# Reading an antibody interface with the APBB1 PID domain

The target is a PID domain of human amyloid beta precursor protein binding family B member 1 (APBB1), and the binder is an antibody Fv. Every structure and outcome here is computed, not measured in a lab.

Starting design: VH: EVQLVESGAEVKKPGSSVKVSCKASGYTFDLYIMHWVRQAPGQGLEWMGGILPARGKAYYAQKFQGRVTITADESTSTAYMELSSLRSEDTAVYYCARKPLNDKSGMDVWGQGTTVTVSS VL: QSALTQPASVSGSLGQSVTISCTGTSSDVGDLYGVSWYQQHPGKAPNLMIYETERYVGVSNRFSGSKSGNTASLTISGLQAEDEADYYCSSELDLNRLVFGGGTKLTVL

Target: FAVRSLGWVEMTEEELAPGRSSVAVNNCIRQLSYHKNNLHDPMSGGWGEGKDLLLQLEDETLKLVEPQSQALLHAQPIISIRVWGVGRDSGRERDFAYVARDKLTQMLKCHVFRCEAPAKNIATSLHEICSKIMAERRNA

A model of the two together, with the target as the first chain:
Amino acid sequence: FAVRSLGWVEMTEEELAPGRSSVAVNNCIRQLSYHKNNLHDPMSGGWGEGKDLLLQLEDETLKLVEPQSQALLHAQPIISIRVWGVGRDSGRERDFAYVARDKLTQMLKCHVFRCEAPAKNIATSLHEICSKIMAERRNA
Amino acid sequence: EVQLVESGAEVKKPGSSVKVSCKASGYTFDLYIMHWVRQAPGQGLEWMGGILPARGKAYYAQKFQGRVTITADESTSTAYMELSSLRSEDTAVYYCARKPLNDKSGMDVWGQGTTVTVSS
Amino acid sequence: QSALTQPASVSGSLGQSVTISCTGTSSDVGDLYGVSWYQQHPGKAPNLMIYETERYVGVSNRFSGSKSGNTASLTISGLQAEDEADYYCSSELDLNRLVFGGGTKLTVL
Repeated sequence: FAVRSLGWVEMTEEELAPGRSSVAVNNCIRQLSYHKNNLHDPMSGGWGEGKDLLLQLEDETLKLVEPQSQALLHAQPIISIRVWGVGRDSGRERDFAYVARDKLTQMLKCHVFRCEAPAKNIATSLHEICSKIMAERRNA
Repeated sequence: EVQLVESGAEVKKPGSSVKVSCKASGYTFDLYIMHWVRQAPGQGLEWMGGILPARGKAYYAQKFQGRVTITADESTSTAYMELSSLRSEDTAVYYCARKPLNDKSGMDVWGQGTTVTVSS
Repeated sequence: QSALTQPASVSGSLGQSVTISCTGTSSDVGDLYGVSWYQQHPGKAPNLMIYETERYVGVSNRFSGSKSGNTASLTISGLQAEDEADYYCSSELDLNRLVFGGGTKLTVL
């Protein structure tokens, strides 16, 4: 999937409660979709705000890859993803987000991306992969 | 407002089929699995199957495999459950219920149920 | 029989606490996964109360869930008359498939 990073927003455990997380993730999407001066973290492995990336779902992992060099910039185990979302507002169907705890800071980060294609394609693929992982681990 | 509105009650003869509809509104249809759950009089809840509308992919409980067909129409945000070769034991209330893809949750919104009565 | 075993009934007095268990009974279920608890009043559709150990939005903090291995529990504290209902657990086989327990009738004395 060809995407552009829009940056990230800190989240709380309360915002991830069942029935609240979809609204909270969409608030993060809105926050980053309208702001041009989003926080850029140069220590995030070079995949911060404004970076064009390839988002790949392989080896039970969400991978962020630099398109020119094919360098792996970030690897997120799919089972460690707390929630994901797609922009609910008209004109935000290409905005995708996922939430994971940062290993270094222990902060919950909602990472937001602008996709070239409808973001529901990533969301649906994540669901299918996560379901396969769950089924394989129960049967293994 | 999120709603699941099911089709009306039906009375059927043994050996016939029934098709129940579930029209969704107030949310993005493709971001949820639509499940079908039935409840016979005085009995518990029984999962029948579900559908992932974005893929048109249905999943079935083994008990119903071969008798149930679950479909969805994205353009109308409507899911369908068809149960064939009806028996008196299929007399039940049939619920549709959504479960989010993008959130760890159970089935958070349910239809009010469709009563299907199978009698000779 | 159900793949998940619940007691058929439990009872408690107003203001007391009650616990409803949910136990996996087949190798196909194994450890419980994606456990949900539903409350159903007579003639109505079920309502989601708890997913795993977390309350669904708007659910009273009198309801709490726990899970260990192949057993999950729903605890209702400070029992009120309106808590009298049927309670169902469910477990996920994967993200597309699930099973229900047989249900538990709660009577408030």

Antibody residues carry H: or L: for the heavy or light chain, and unprefixed residues belong to the target. Numbering runs sequentially along each chain.

In the starting pose, both chains grip a target helix. H:R55 forms a salt bridge with E128, H:L101 rests on H127, and L:L95 nestles among H127, C130, S131 and M134. In CDR-H3, H:N102 pairs backbones with the strand residue W84, while CDR-L2 covers the loop at P18 and G19.

Each candidate is built from, and compared with, the parent sequence: the best design so far.

## 1. H:D103T + H:K104I

Binding-wise, this variant is predicted to be slightly improved. In CDR-H3, H:K104 only grazes the target, whereas isoleucine settles against the hydrophobic L16 and V83. That plausibly offsets the S21 hydrogen bond lost with H:D103, though the two effects are not separated. Both replacements carry forward.

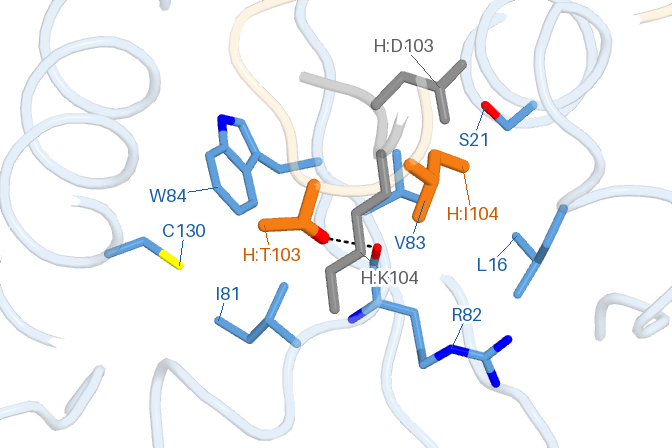
H:K104I and H:D103T near L16, S21 and V83, with old side chains gray, new ones orange and target residues blue. In every panel, a dashed line is a polar contact in that particular model; the text counts only contacts that most of the models share.

## 2. L:E92M + L:L95Q

By the model's reckoning, this variant is a far weaker binder than the parent sequence. In the parent's CDR-L3, L:E92 makes a backbone hydrogen bond to R138 and L:L95 lies along the helix. The candidate has no reliable pose, so neither replacement can be singled out. Both are dropped.

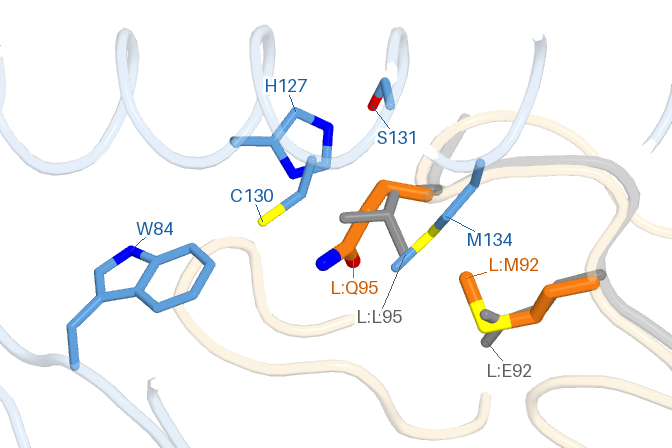
L:L95Q and L:E92M, with W84, H127, C130, S131 and M134.

## 3. H:S105I

Computed scoring places H:S105I far below the parent sequence. Neither side chain makes a lasting target contact, so direct contacts do not explain the drop. Its CDR-H3 neighbors H:N102 and H:I104 lose touch with V83, suggesting that the added bulk shifts the loop. Serine stays.

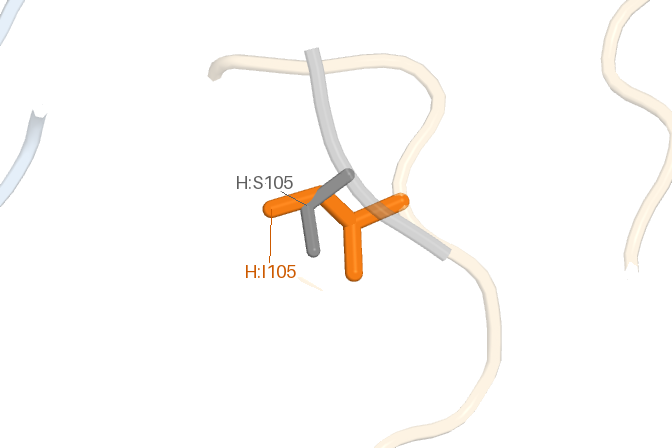
H:S105I, with no target residue close enough to draw.

## 4. L:D28Y + L:L93E

Predicted binding is essentially unchanged for this pair. In CDR-L1, the tyrosine leans on R138 and hydrogen-bonds to it, where aspartate hardly reached. In CDR-L3, L:E93 keeps the leucine's backbone bond to R138. Meanwhile H:L52 leaves H127 and E128, perhaps canceling any gain. The parent sequence stands.

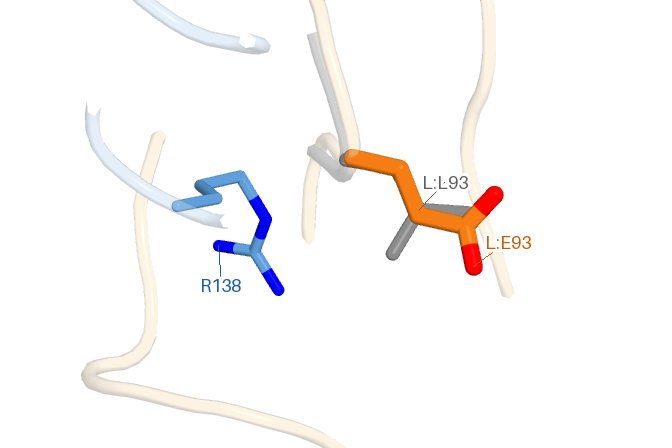
L:L93E beside R138.

## 5. H:R55Y + L:R55Y + L:D94Y

The model rates this variant a much weaker binder than the parent sequence and finds no dependable pose. Tyrosine cannot reproduce the salt bridge from H:R55 in CDR-H2 to E128, a plausible cost. However, L:R55, which skims A17 and P18, and L:D94, which rests on S131, change too. None of the three is kept.

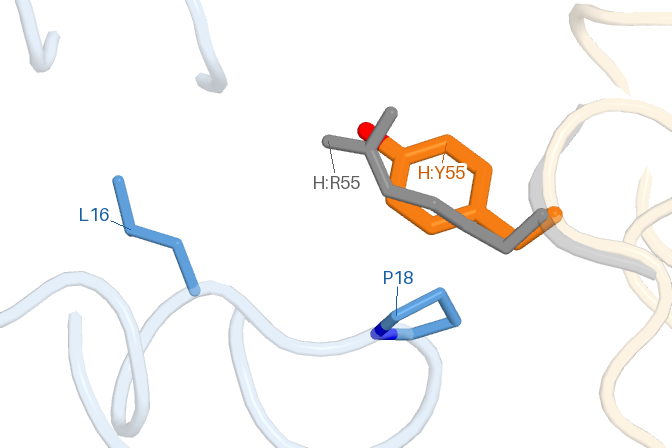
H:R55Y, with the old binder laid onto the new pose and L16 and P18 drawn.

## 6. L:R55W + L:N96S

Scoring against the target predicts a place far below the parent sequence for this pair. In CDR-L2, tryptophan trades the arginine's faint contact near P18 for packing along I79 to R82. In CDR-L3, serine retains the asparagine's hydrogen bonds to H127 and S131.

Elsewhere, H:L52 comes off the helix and CDR-H1 gains contacts with R88. The antibody appears to shift, possibly losing more than the new contacts repay, and the pair is discarded.

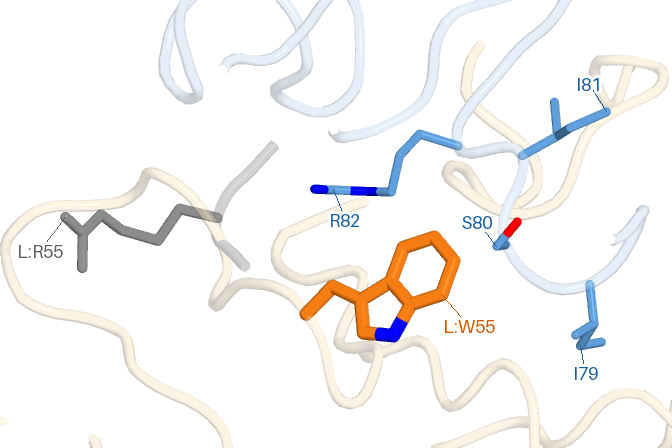
L:R55W beside I79, S80, I81 and R82, with the old binder laid onto the new pose.

## 7. L:E54K

In binding terms, the L:E54K variant is modeled as slightly improved. This CDR-L2 position still touches P18, and reversing its charge adds a salt bridge with E13. The positive R82 is also close, which may limit the benefit. Lysine joins the parent sequence.

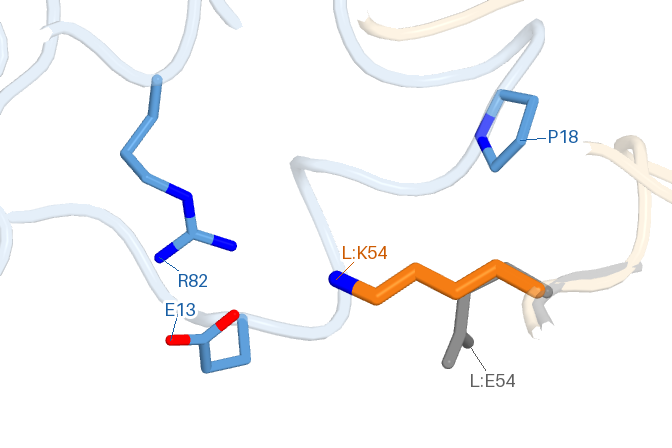
L:E54K among E13, P18 and R82.

## 8. L:Y33E + L:K54D

By the model's reckoning, this variant binds about as well as the parent sequence. In CDR-L1, glutamate keeps the tyrosine's contact with M134 but exchanges packing on R138 for a salt bridge with R137. L:D54 stays on P18 and loses the bridge to E13. One charge pair may compensate for the other, and neither replacement is adopted.

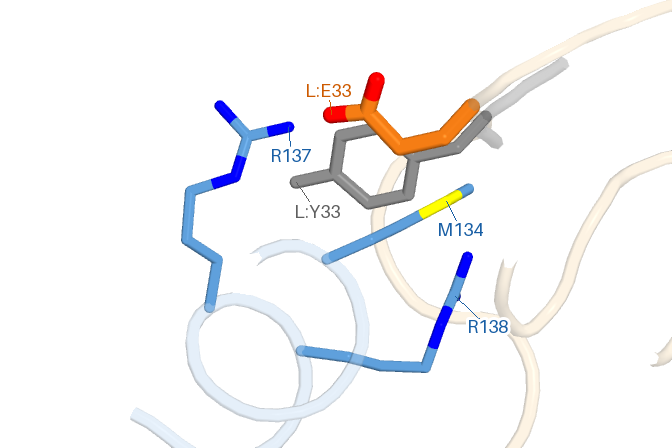
L:Y33E with M134, R137 and R138.

## 9. H:L101I + H:N102G + H:T103E

Computed scoring puts this CDR-H3 trio above the parent sequence. H:I101 extends the leucine's packing from H127 to A123 and T124, giving up a backbone bond to W84. H:G102 pairs backbones with W84, where the parent's asparagine only rested against it. H:E103 replaces a loosely engaged threonine, hydrogen-bonding to S22 and forming a salt bridge with R88.

Glycine's flexibility may help both neighbors fit, but the credit belongs to the set. All three carry forward.

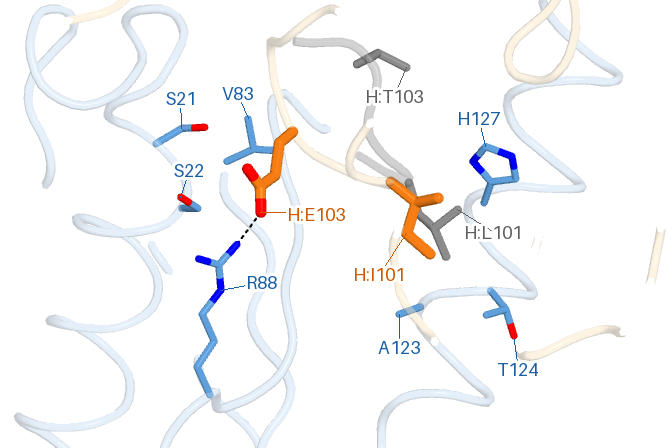
H:L101I and H:T103E, with S22, R88, A123, T124 and H127.

## 10. H:I104Y + L:V57Q + L:L95Y

Binding-wise, this variant is expected to be impaired. H:Y104 loses the isoleucine's close fit with L16, P18 and V83. L:Q57 keeps its backbone bond to P18 but leaves G19, and L:Y95 gives up both H127 and the backbone bond to S131. The larger side chains seem to fit less well, and none is retained.

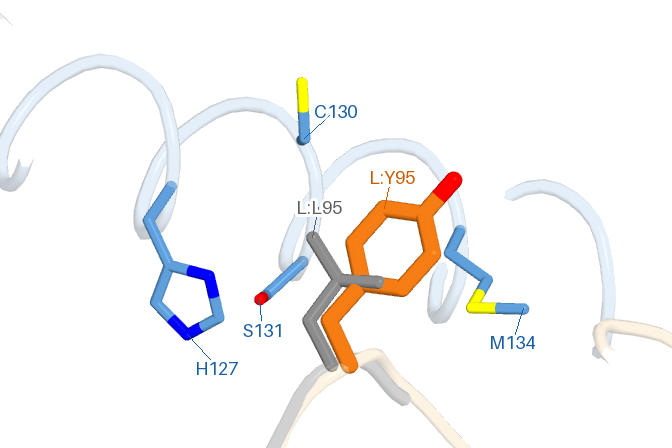
L:L95Y with H127, C130, S131 and M134.

## 11. H:I104P + H:S105I

The model judges this variant about as good a binder as the parent sequence. Proline surrenders the packing of H:I104, but H:I105 reaches P18, which serine did not. H:S105I was very costly in candidate 3, so its effect apparently depends on the surrounding loop. The parent sequence is unchanged.

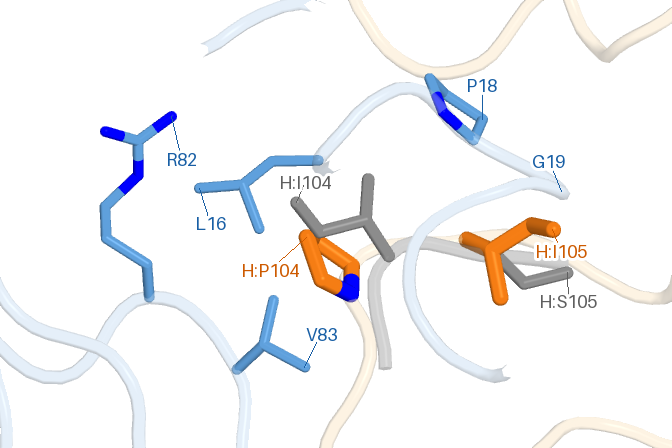
H:I104P and H:S105I near L16, P18 and V83.

## 12. H:D30Q + H:I101S + L:D94H

Scoring of this trio predicts binding far below that of the parent sequence. It removes the charge that pairs H:D30 with K120, shrinks the side chain covering A123, T124 and H127, and alters L:D94 at the edge of S131 and M134. With no trustworthy pose, a loosened hold on the helix is only an inference. All three are dropped.

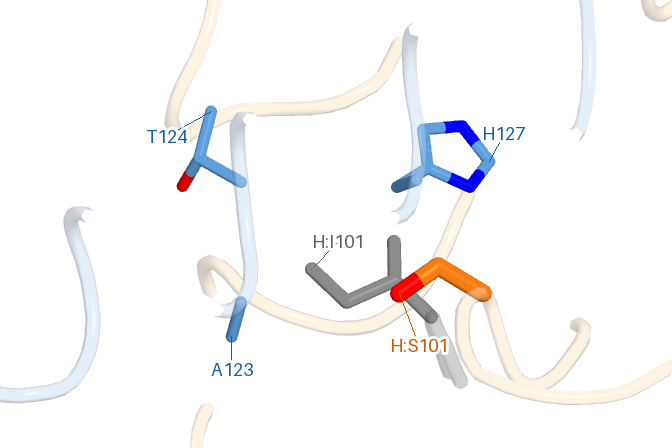
H:I101S with A123, T124 and H127.

## 13. L:L95M

Predicted binding is slightly impaired by L:L95M. Methionine still covers C130, S131 and M134, but lacks the leucine's H127 contact and backbone bond to S131. Tyrosine loses the same contacts in candidate 10, suggesting that shape matters here as well as hydrophobicity. Leucine stays.

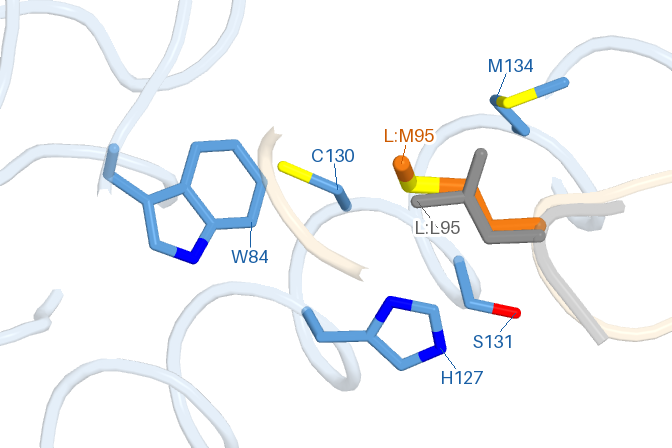
L:L95M with W84, H127, C130, S131 and M134.

## 14. H:G102E + H:I104S + L:Y33I

By the model's estimate, this variant binds roughly as well as the parent sequence. H:E102 preserves the backbone pairing with W84 and adds a bond to the V86 backbone and a salt bridge with R88. H:S104 lets go of L16, P18 and V83, while L:I33 holds M134 but not R138. Gains and losses appear to balance, and the parent sequence remains.

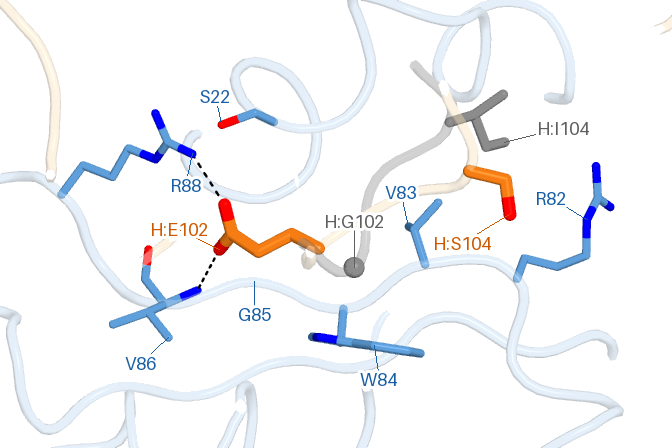
H:G102E and H:I104S near V83, W84, V86 and R88.

## What this target wants

Candidate 9 is the best overall and is predicted to bind far better than the starting design. It differs from the start by H:L101I + H:N102G + H:D103E + H:K104I + L:E54K.

Final design: VH: EVQLVESGAEVKKPGSSVKVSCKASGYTFDLYIMHWVRQAPGQGLEWMGGILPARGKAYYAQKFQGRVTITADESTSTAYMELSSLRSEDTAVYYCARKPIGEISGMDVWGQGTTVTVSS VL: QSALTQPASVSGSLGQSVTISCTGTSSDVGDLYGVSWYQQHPGKAPNLMIYETKRYVGVSNRFSGSKSGNTASLTISGLQAEDEADYYCSSELDLNRLVFGGGTKLTVL

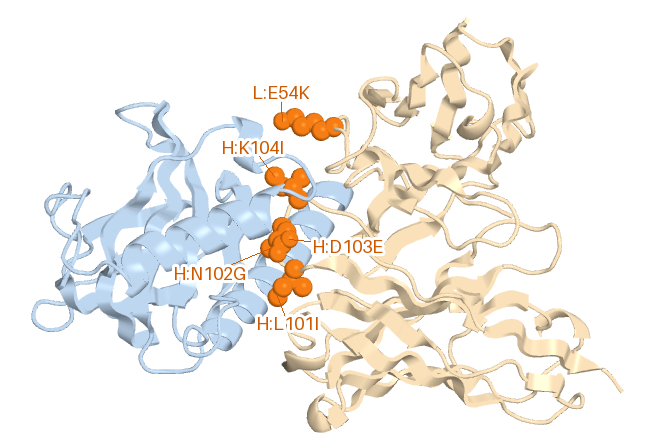
The final complex, with the target pale blue, the binder pale orange and side chains that differ from the start as orange spheres.

Along the helix, the predictions favor branched hydrophobic residues at H:I101 and L:L95. Polar partners flank them: H:D30 for K120, H:R55 for E128, and L:N96 for H127 and S131. Those three change only in combinations, so their individual weight is uncertain.

In CDR-H3, the favored arrangement has H:G102 pairing backbones with W84, acidic H:E103 reaching S22 and R88, and hydrophobic H:I104 on L16, P18 and V83. That isoleucine can give way when other changes accompany it. CDR-L2 covers P18, with a slight preference for L:K54, although its bridge to E13 is absent from the final model.

The predictions argue against replacing L:L95, stripping away the helix's charged partners, or adding bulky aromatics that disturb existing contacts. Extra bulk at H:S105 is also risky unless the surrounding loop accommodates it.